Designing a minibinder against a transposon-like protein from Enhygromyxa salina

This site poses two chemical problems at once. Its exposed strand edges need backbone hydrogen-bond partners, while the side chains around them mix greasy patches with charged groups. A 63-residue binder has to satisfy both.

Target sequence: MADVAAHLVDEVFPEVPVRQWVCSLPWRLRYAMGYDRKLCADVLDAFIVSLRRSLRCRAKAKLGLRSVEDALFGALTFIQRADSSLRLNVHFHCLVLDGVYVRDDEGELRFHSLGAPTREEVTEVARWTHERLGRVLERHGCQRR

Starting binder: MKSKDDSPFHIRVQDVKLDKEAQKAVVKLIKAQLRGKKIRRVKIRIRDGDKYEEYEADSVFFF

Predicted starting complex, target first:
Amino acid sequence: MADVAAHLVDEVFPEVPVRQWVCSLPWRLRYAMGYDRKLCADVLDAFIVSLRRSLRCRAKAKLGLRSVEDALFGALTFIQRADSSLRLNVHFHCLVLDGVYVRDDEGELRFHSLGAPTREEVTEVARWTHERLGRVLERHGCQRR
Amino acid sequence: MKSKDDSPFHIRVQDVKLDKEAQKAVVKLIKAQLRGKKIRRVKIRIRDGDKYEEYEADSVFFF
């Protein structure tokens, strides 16, 4: 796909809704996440990939897409490493587009709103993230016993 | 899940009241990522009642 087709006129598009997702991580990871940037990035990736999967699957079903890869996911993240109790408690905060972009026949991106996830859909993201986290920790040698 | 010894692994979703300028900024940053521009240390203001809280974004994803 040619990246030059991504130049868009943003002032003519409808307002794009944004929704916040927050992922709180297990306390036993707090020290490792504070000191290991590679681990932190891989854990964040586990959450982001699970979010993408959810939104892409929802978009495919709603829009009748041939492939989930036709739906483009967008998010900004910021990481909070401490809570108000002065304990290390890592949170990922994601401002996620509440929909997806899909390319039309002319190569232009068009936004399609998806609306709020159901409780079941949020639970599914949490489950996928937890499963991926297990594999991330194994790759980093964090599961010794 | 019924584990009582759980650390607080938890995902929650909440509405965010971004004003029009913040929404445009978020969308612009995501579209810039599509064009291959590297974007780091982006500051985002989130309205909380009558005040704004400012956060520094760590990463942008678009794919």

The starting binder paired its first and fourth strands with target strands and laid its helix across a hydrophobic surface. All structures and outcomes here were computed by modelling, and none was measured in an assay. Each trial was compared with the parent, meaning the best design up to then. Replacements always refer to the binder.

Trial 1. K20E reversed the charge of a helix lysine that had no steady target contact. Predicted binding was essentially unchanged, and the parent stayed. The glutamate sat near the like-charged target E15, apparently at little cost.

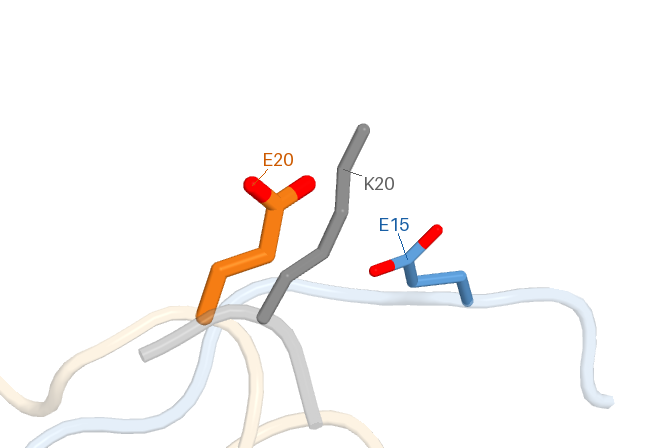
K20E near target E15, with the old binder laid onto the new pose, the old side chain gray, the new one orange and target residues blue. These views use one predicted model apiece and draw its polar contacts as dashes; only those that persist from model to model count as bonds in the text.

Trial 2. E56I replaced a glutamate in the third strand that only grazed target F78. It performed like the parent in silico and was not kept. Isoleucine also just brushed F78, so the added hydrophobicity probably had little to pack against.

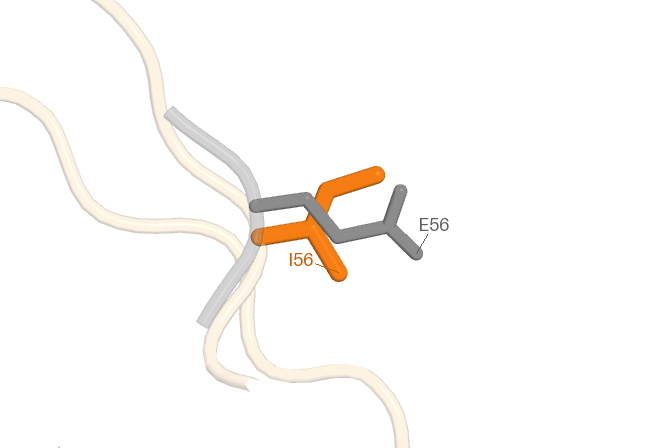
E56I, with no target residue close enough to be drawn.

Trial 3. D58E and F63E came together. In the fourth strand, D58 paired with the backbone of target T77, packed on F78 and I79, and hydrogen-bonded to the I79 backbone. The terminal F63 lay against target I48 and R52 and paired with F73. The combination was predicted to boost binding and became the parent. E58 retained the T77 pairing and I79 packing. E63 kept the F73 pairing and added a salt bridge to target R52 and a backbone hydrogen bond to R56. An acid plausibly suited this arginine-rich spot, though neither replacement was tested alone.

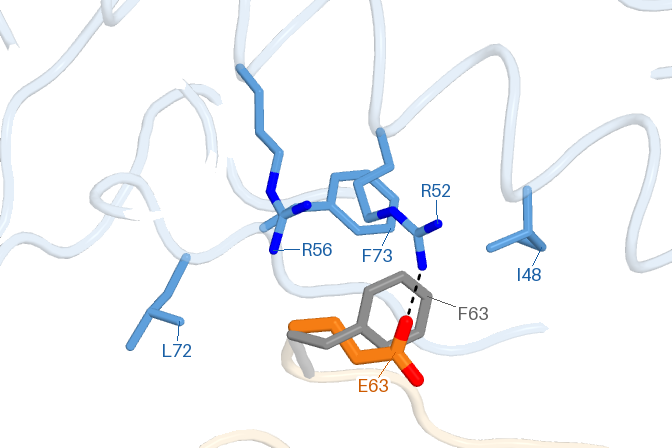
F63E among target I48, R52, R56, L72 and F73.

Trial 4. S59A removed the hydroxyl from a fourth-strand serine that hydrogen-bonded with target T77. The variant underperformed in silico and was dropped. Alanine lost those bonds and only skimmed target A75 and L76, while binder I30 and V60 came off L76. Serine may have helped hold this strand in position.

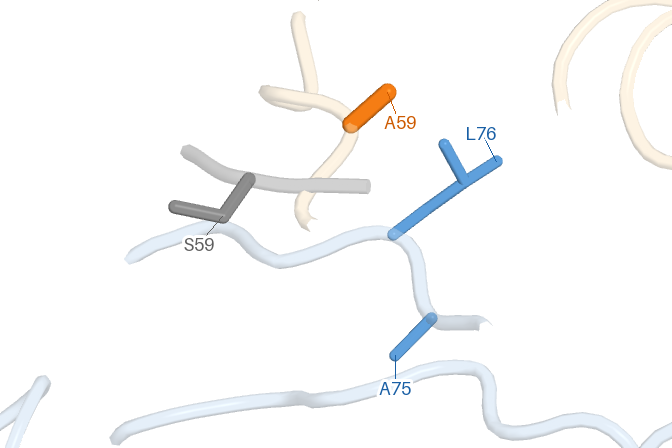
S59A beside target A75 and L76, with the old binder laid onto the new pose.

Trial 5. I46F enlarged a second-strand residue that packed on target F78. The prediction hardly moved, so the parent was retained. The ring packed on target L95 instead, seemingly trading one hydrophobic contact for another.

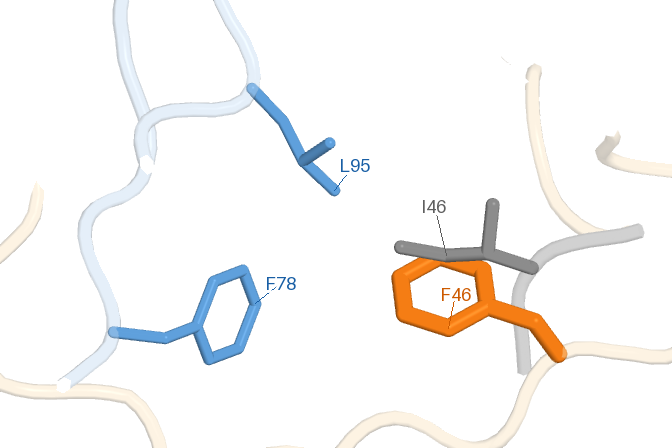
I46F with target F78 and L95.

Trial 6. Y55F took the hydroxyl off a third-strand tyrosine resting on target F78. It left predicted binding about level and was not adopted. Phenylalanine made the same contact, suggesting that the hydroxyl contributed little.

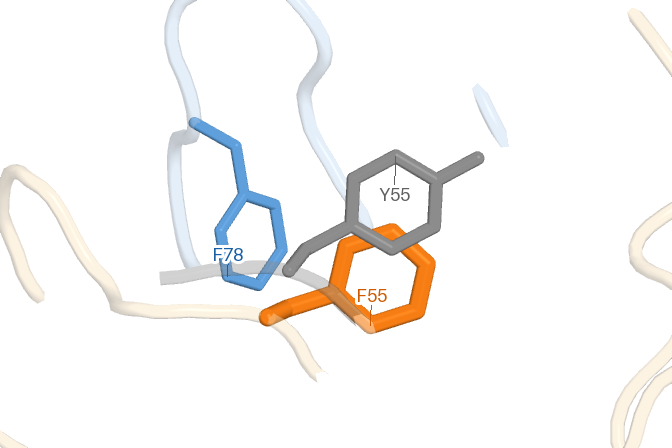
Y55F next to target F78.

Trial 7. I30D was combined with Y55I. From the helix, I30 covered target G74, A75, L76 and L97, while Y55 leaned on target F78. The pair was predicted to impair binding severely and was discarded. The complex could not be modelled with confidence, so there were no reliable new contacts to read. Burying a carboxylate on a nonpolar patch is costly and was a likely cause, but losing the ring at 55 could also have mattered.

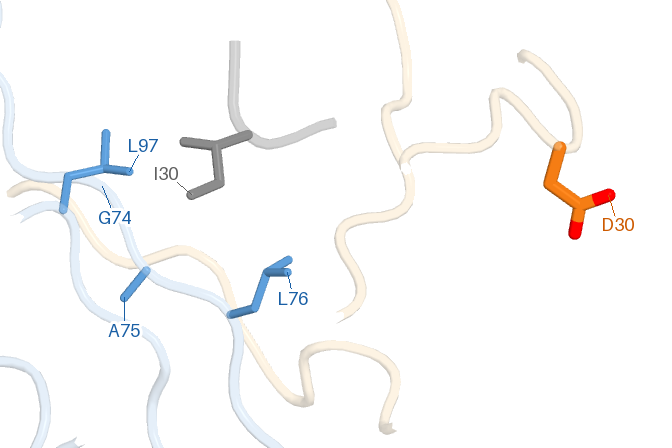
I30D with target G74, A75, L76 and L97, the variant laid onto the earlier design's pose.

Trial 8. V13Y, I30W and F61M altered three packing positions. V13, in the first strand, touched target R19, W21, P117 and V122. I30 sat on the patch around target A75, and F61, in the fourth strand, packed on target I48 and T77 and paired with A75. Together they were predicted to diminish binding, and the parent stood. Y13 added target A116, W30 lost L76 but hydrogen-bonded to the A75 backbone, and M61 exchanged T77 for F73. The larger rings may have crowded the interface, but no single replacement could be blamed.

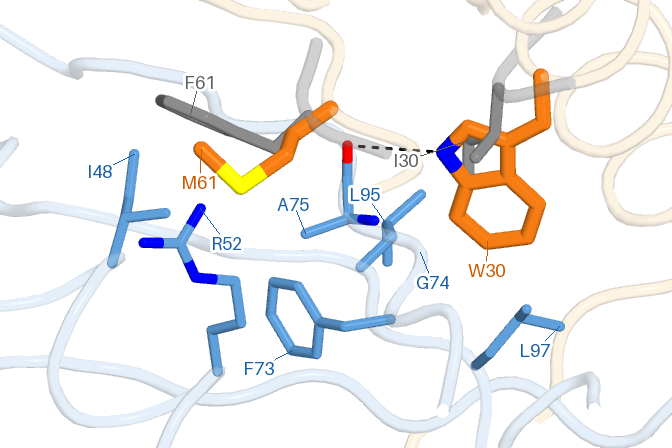
I30W and F61M among target I48, R52, F73, G74, A75, L95 and L97.

Trial 9. F9T changed a loop phenylalanine that nestled among target C23, L25, A126, T129 and H130. Threonine was predicted to impair binding and was not carried forward. It made only glancing contacts, probably because it was too short and polar to fill the space between the target's strand and helix.

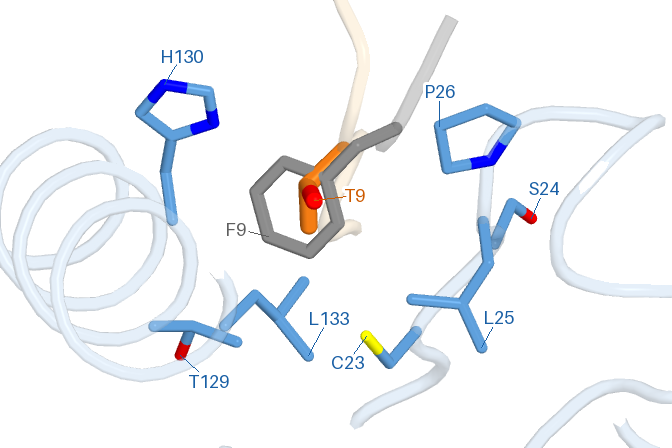
F9T near target C23, S24, L25, P26, T129, H130 and L133.

Trial 10. P8D, V16E and L29I were made at once. The loop residues P8 and V16 respectively brushed target S24 and packed on target L95, and the helix residue L29 packed on target L76. This variant outperformed the parent in silico and took its place. D8 packed on target P26 and hydrogen-bonded to the W27 backbone, and binder D6 gained a hydrogen bond to target H130. E16 only grazed target R19, while I29 kept L76. Better anchoring of the N-terminal loop was a plausible reason, although the three effects were not separated.

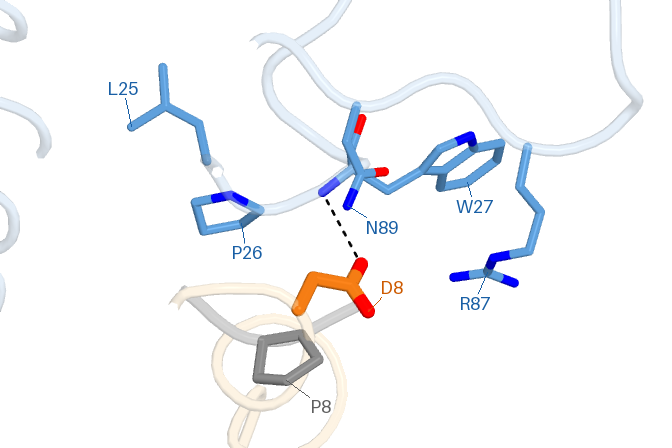
P8D with target L25, P26, W27, R87 and N89.

Trial 11. L34A shortened a helix leucine that packed on target L109. The replacement was predicted to improve binding and was carried forward. Alanine had no steady target contact. Elsewhere, binder F9 reached target L133 and binder D6 lost target H130. These contacts did not readily explain the gain.

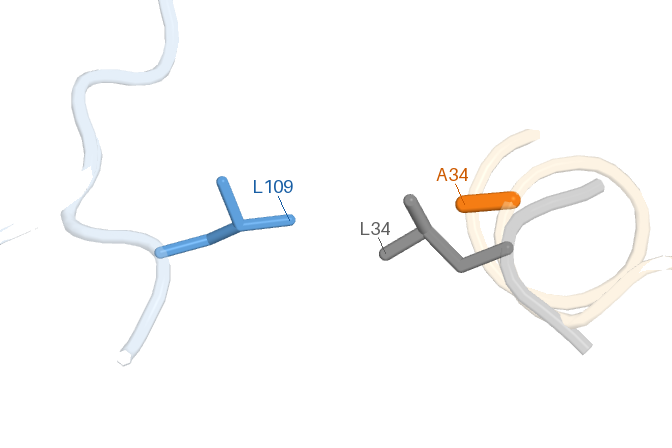
L34A near target L109.

Trial 12. R12L and K17E removed two positive charges. R12, in the first strand, paired with and packed on target V22. The loop residue K17 formed a salt bridge with target E15 and packed on target P17. The result was a tie in silico, and neither was kept. L12 preserved the backbone pairing, while E17 lost the salt bridge and lay near the acidic target D98. Neither basic side chain appeared essential.

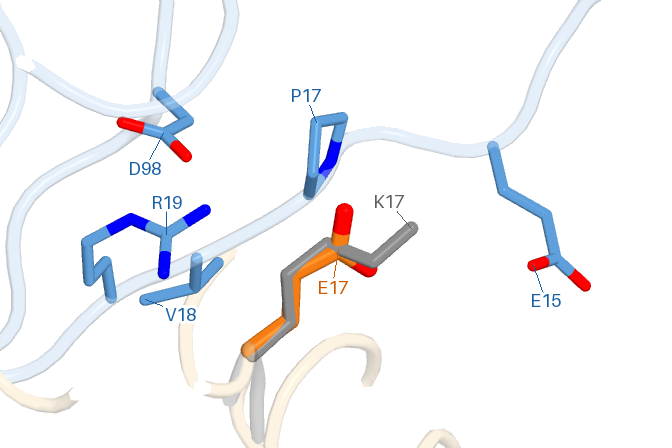
K17E with target E15, P17, V18, R19 and D98.

Trial 13. A57V enlarged a loop alanine that sat against target L76 just before the fourth strand. Valine was predicted to boost binding, giving a new parent. It packed on the same leucine, while binder V60 eased away from it. The two extra methyl groups may have covered L76 more snugly.

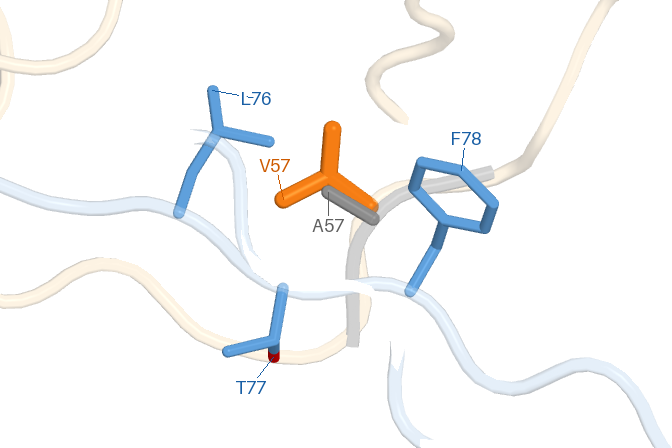
A57V beside target L76, T77 and F78.

Trial 14. F9M was paired with V60D. F9 now packed on target P26, A126, T129, H130 and L133, whereas V60, in the fourth strand, only skimmed target A75 and L76. The variant underperformed by a wide margin in silico and was set aside. The pose shifted: M9 gained target C23 but lost P26 and L133, D60 found no steady partner, and binder D8 lost its bond to target W27. A charge beside the hydrophobic patch may have unsettled the pairing strand, though methionine's share remained unknown.

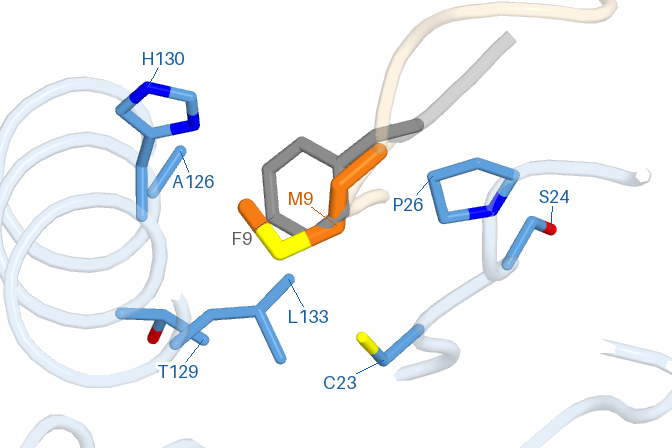
F9M among target C23, S24, P26, A126, T129, H130 and L133.

Trial 15. K17P replaced the loop lysine that bridged to target E15 and packed on target P17. No real change in binding was predicted, and the lysine stayed. The new proline packed on target R19 instead. As in trial 12, the salt bridge looked dispensable.

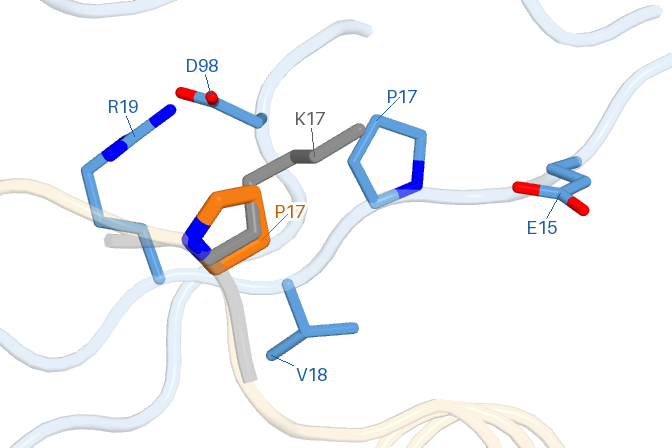
K17P with target E15, P17, V18, R19 and D98.

Trial 16. V13I added one carbon to the valine touching target R19, W21, P117 and V122. It matched the parent in silico and was not taken up. Isoleucine touched the same four residues, although binder Q14 and D15 lost backbone hydrogen bonds to R19. The pocket seemed to accept either branched side chain.

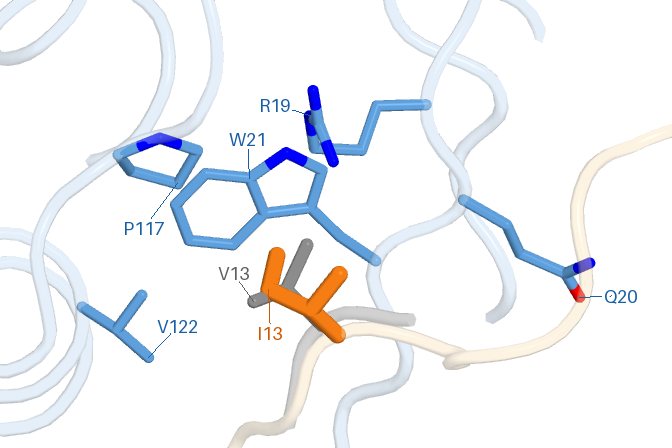
V13I among target R19, Q20, W21, P117 and V122.

Trial 17. F9L exchanged the ring lying between target P26 and the helix bearing T129 for an aliphatic group. Predicted binding held roughly steady, so phenylalanine remained. Leucine packed on target C23, P26, T129 and H130. Set against threonine in trial 9, this suggested that hydrophobic bulk mattered more than aromaticity.

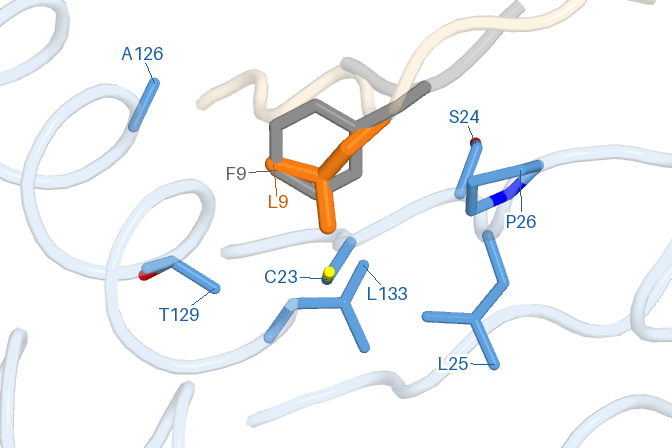
F9L with target C23, S24, L25, P26, A126, T129 and L133.

Trial 18. F61Y added a hydroxyl to the ring that packed on target I48 and T77. It was neutral in silico and was not kept. Tyrosine preserved the I48 contact and the backbone pairing with target A75, and touched F73 in place of T77, apparently an even exchange.

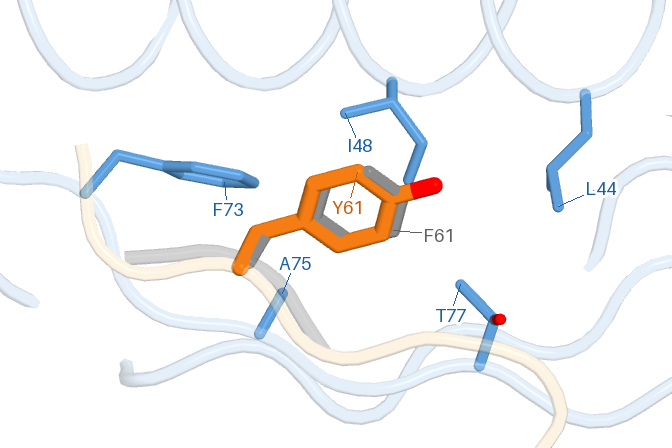
F61Y among target L44, I48, F73, A75 and T77.

The best design overall came from trial 13 and carried P8D, V16E, L29I, L34A, A57V, D58E and F63E. It had a confidently modelled interface and was predicted to bind far better than the starting binder.

Final binder: MKSKDDSDFHIRVQDEKLDKEAQKAVVKIIKAQARGKKIRRVKIRIRDGDKYEEYEVESVFFE

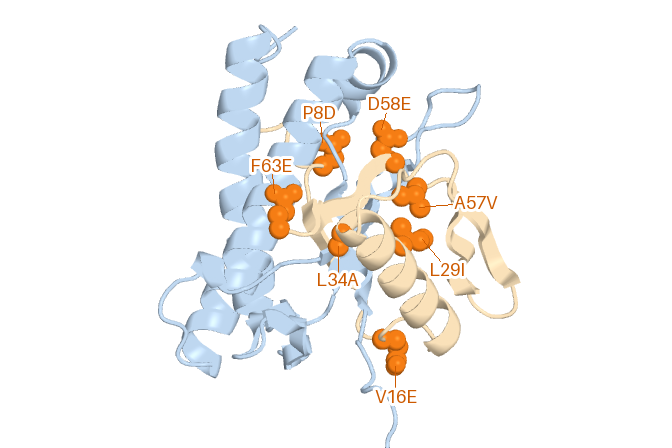
The final complex, with the target pale blue, the binder pale orange and side chains that differ from the start as orange spheres.

For this target, the predictions favored two paired strands supported by well-fitted hydrophobic side chains. Binder residues 10 to 14 ran along target Q20 to S24, with a large hydrophobe (F or L) at 9, isoleucine at 11 and V or I at 13. Binder residues 58 to 63 followed target T77 back to F73, with serine preferred over alanine at 59 and F or Y at 61. Between the strands, I29, I30 and V57 covered the patch around target L76, an aromatic at 55 met target F78, and alanine was preferred over leucine at 34. Acids at 8, near the target W27 backbone, and at 63, beside target R52, belonged to favored combinations.

The predictions disfavored threonine at 9, along with combinations that put aspartate at 30 or 60 or bulky rings at 13 and 30. The charge changes tried at binder positions 12, 17, 20 and 56 made little predicted difference.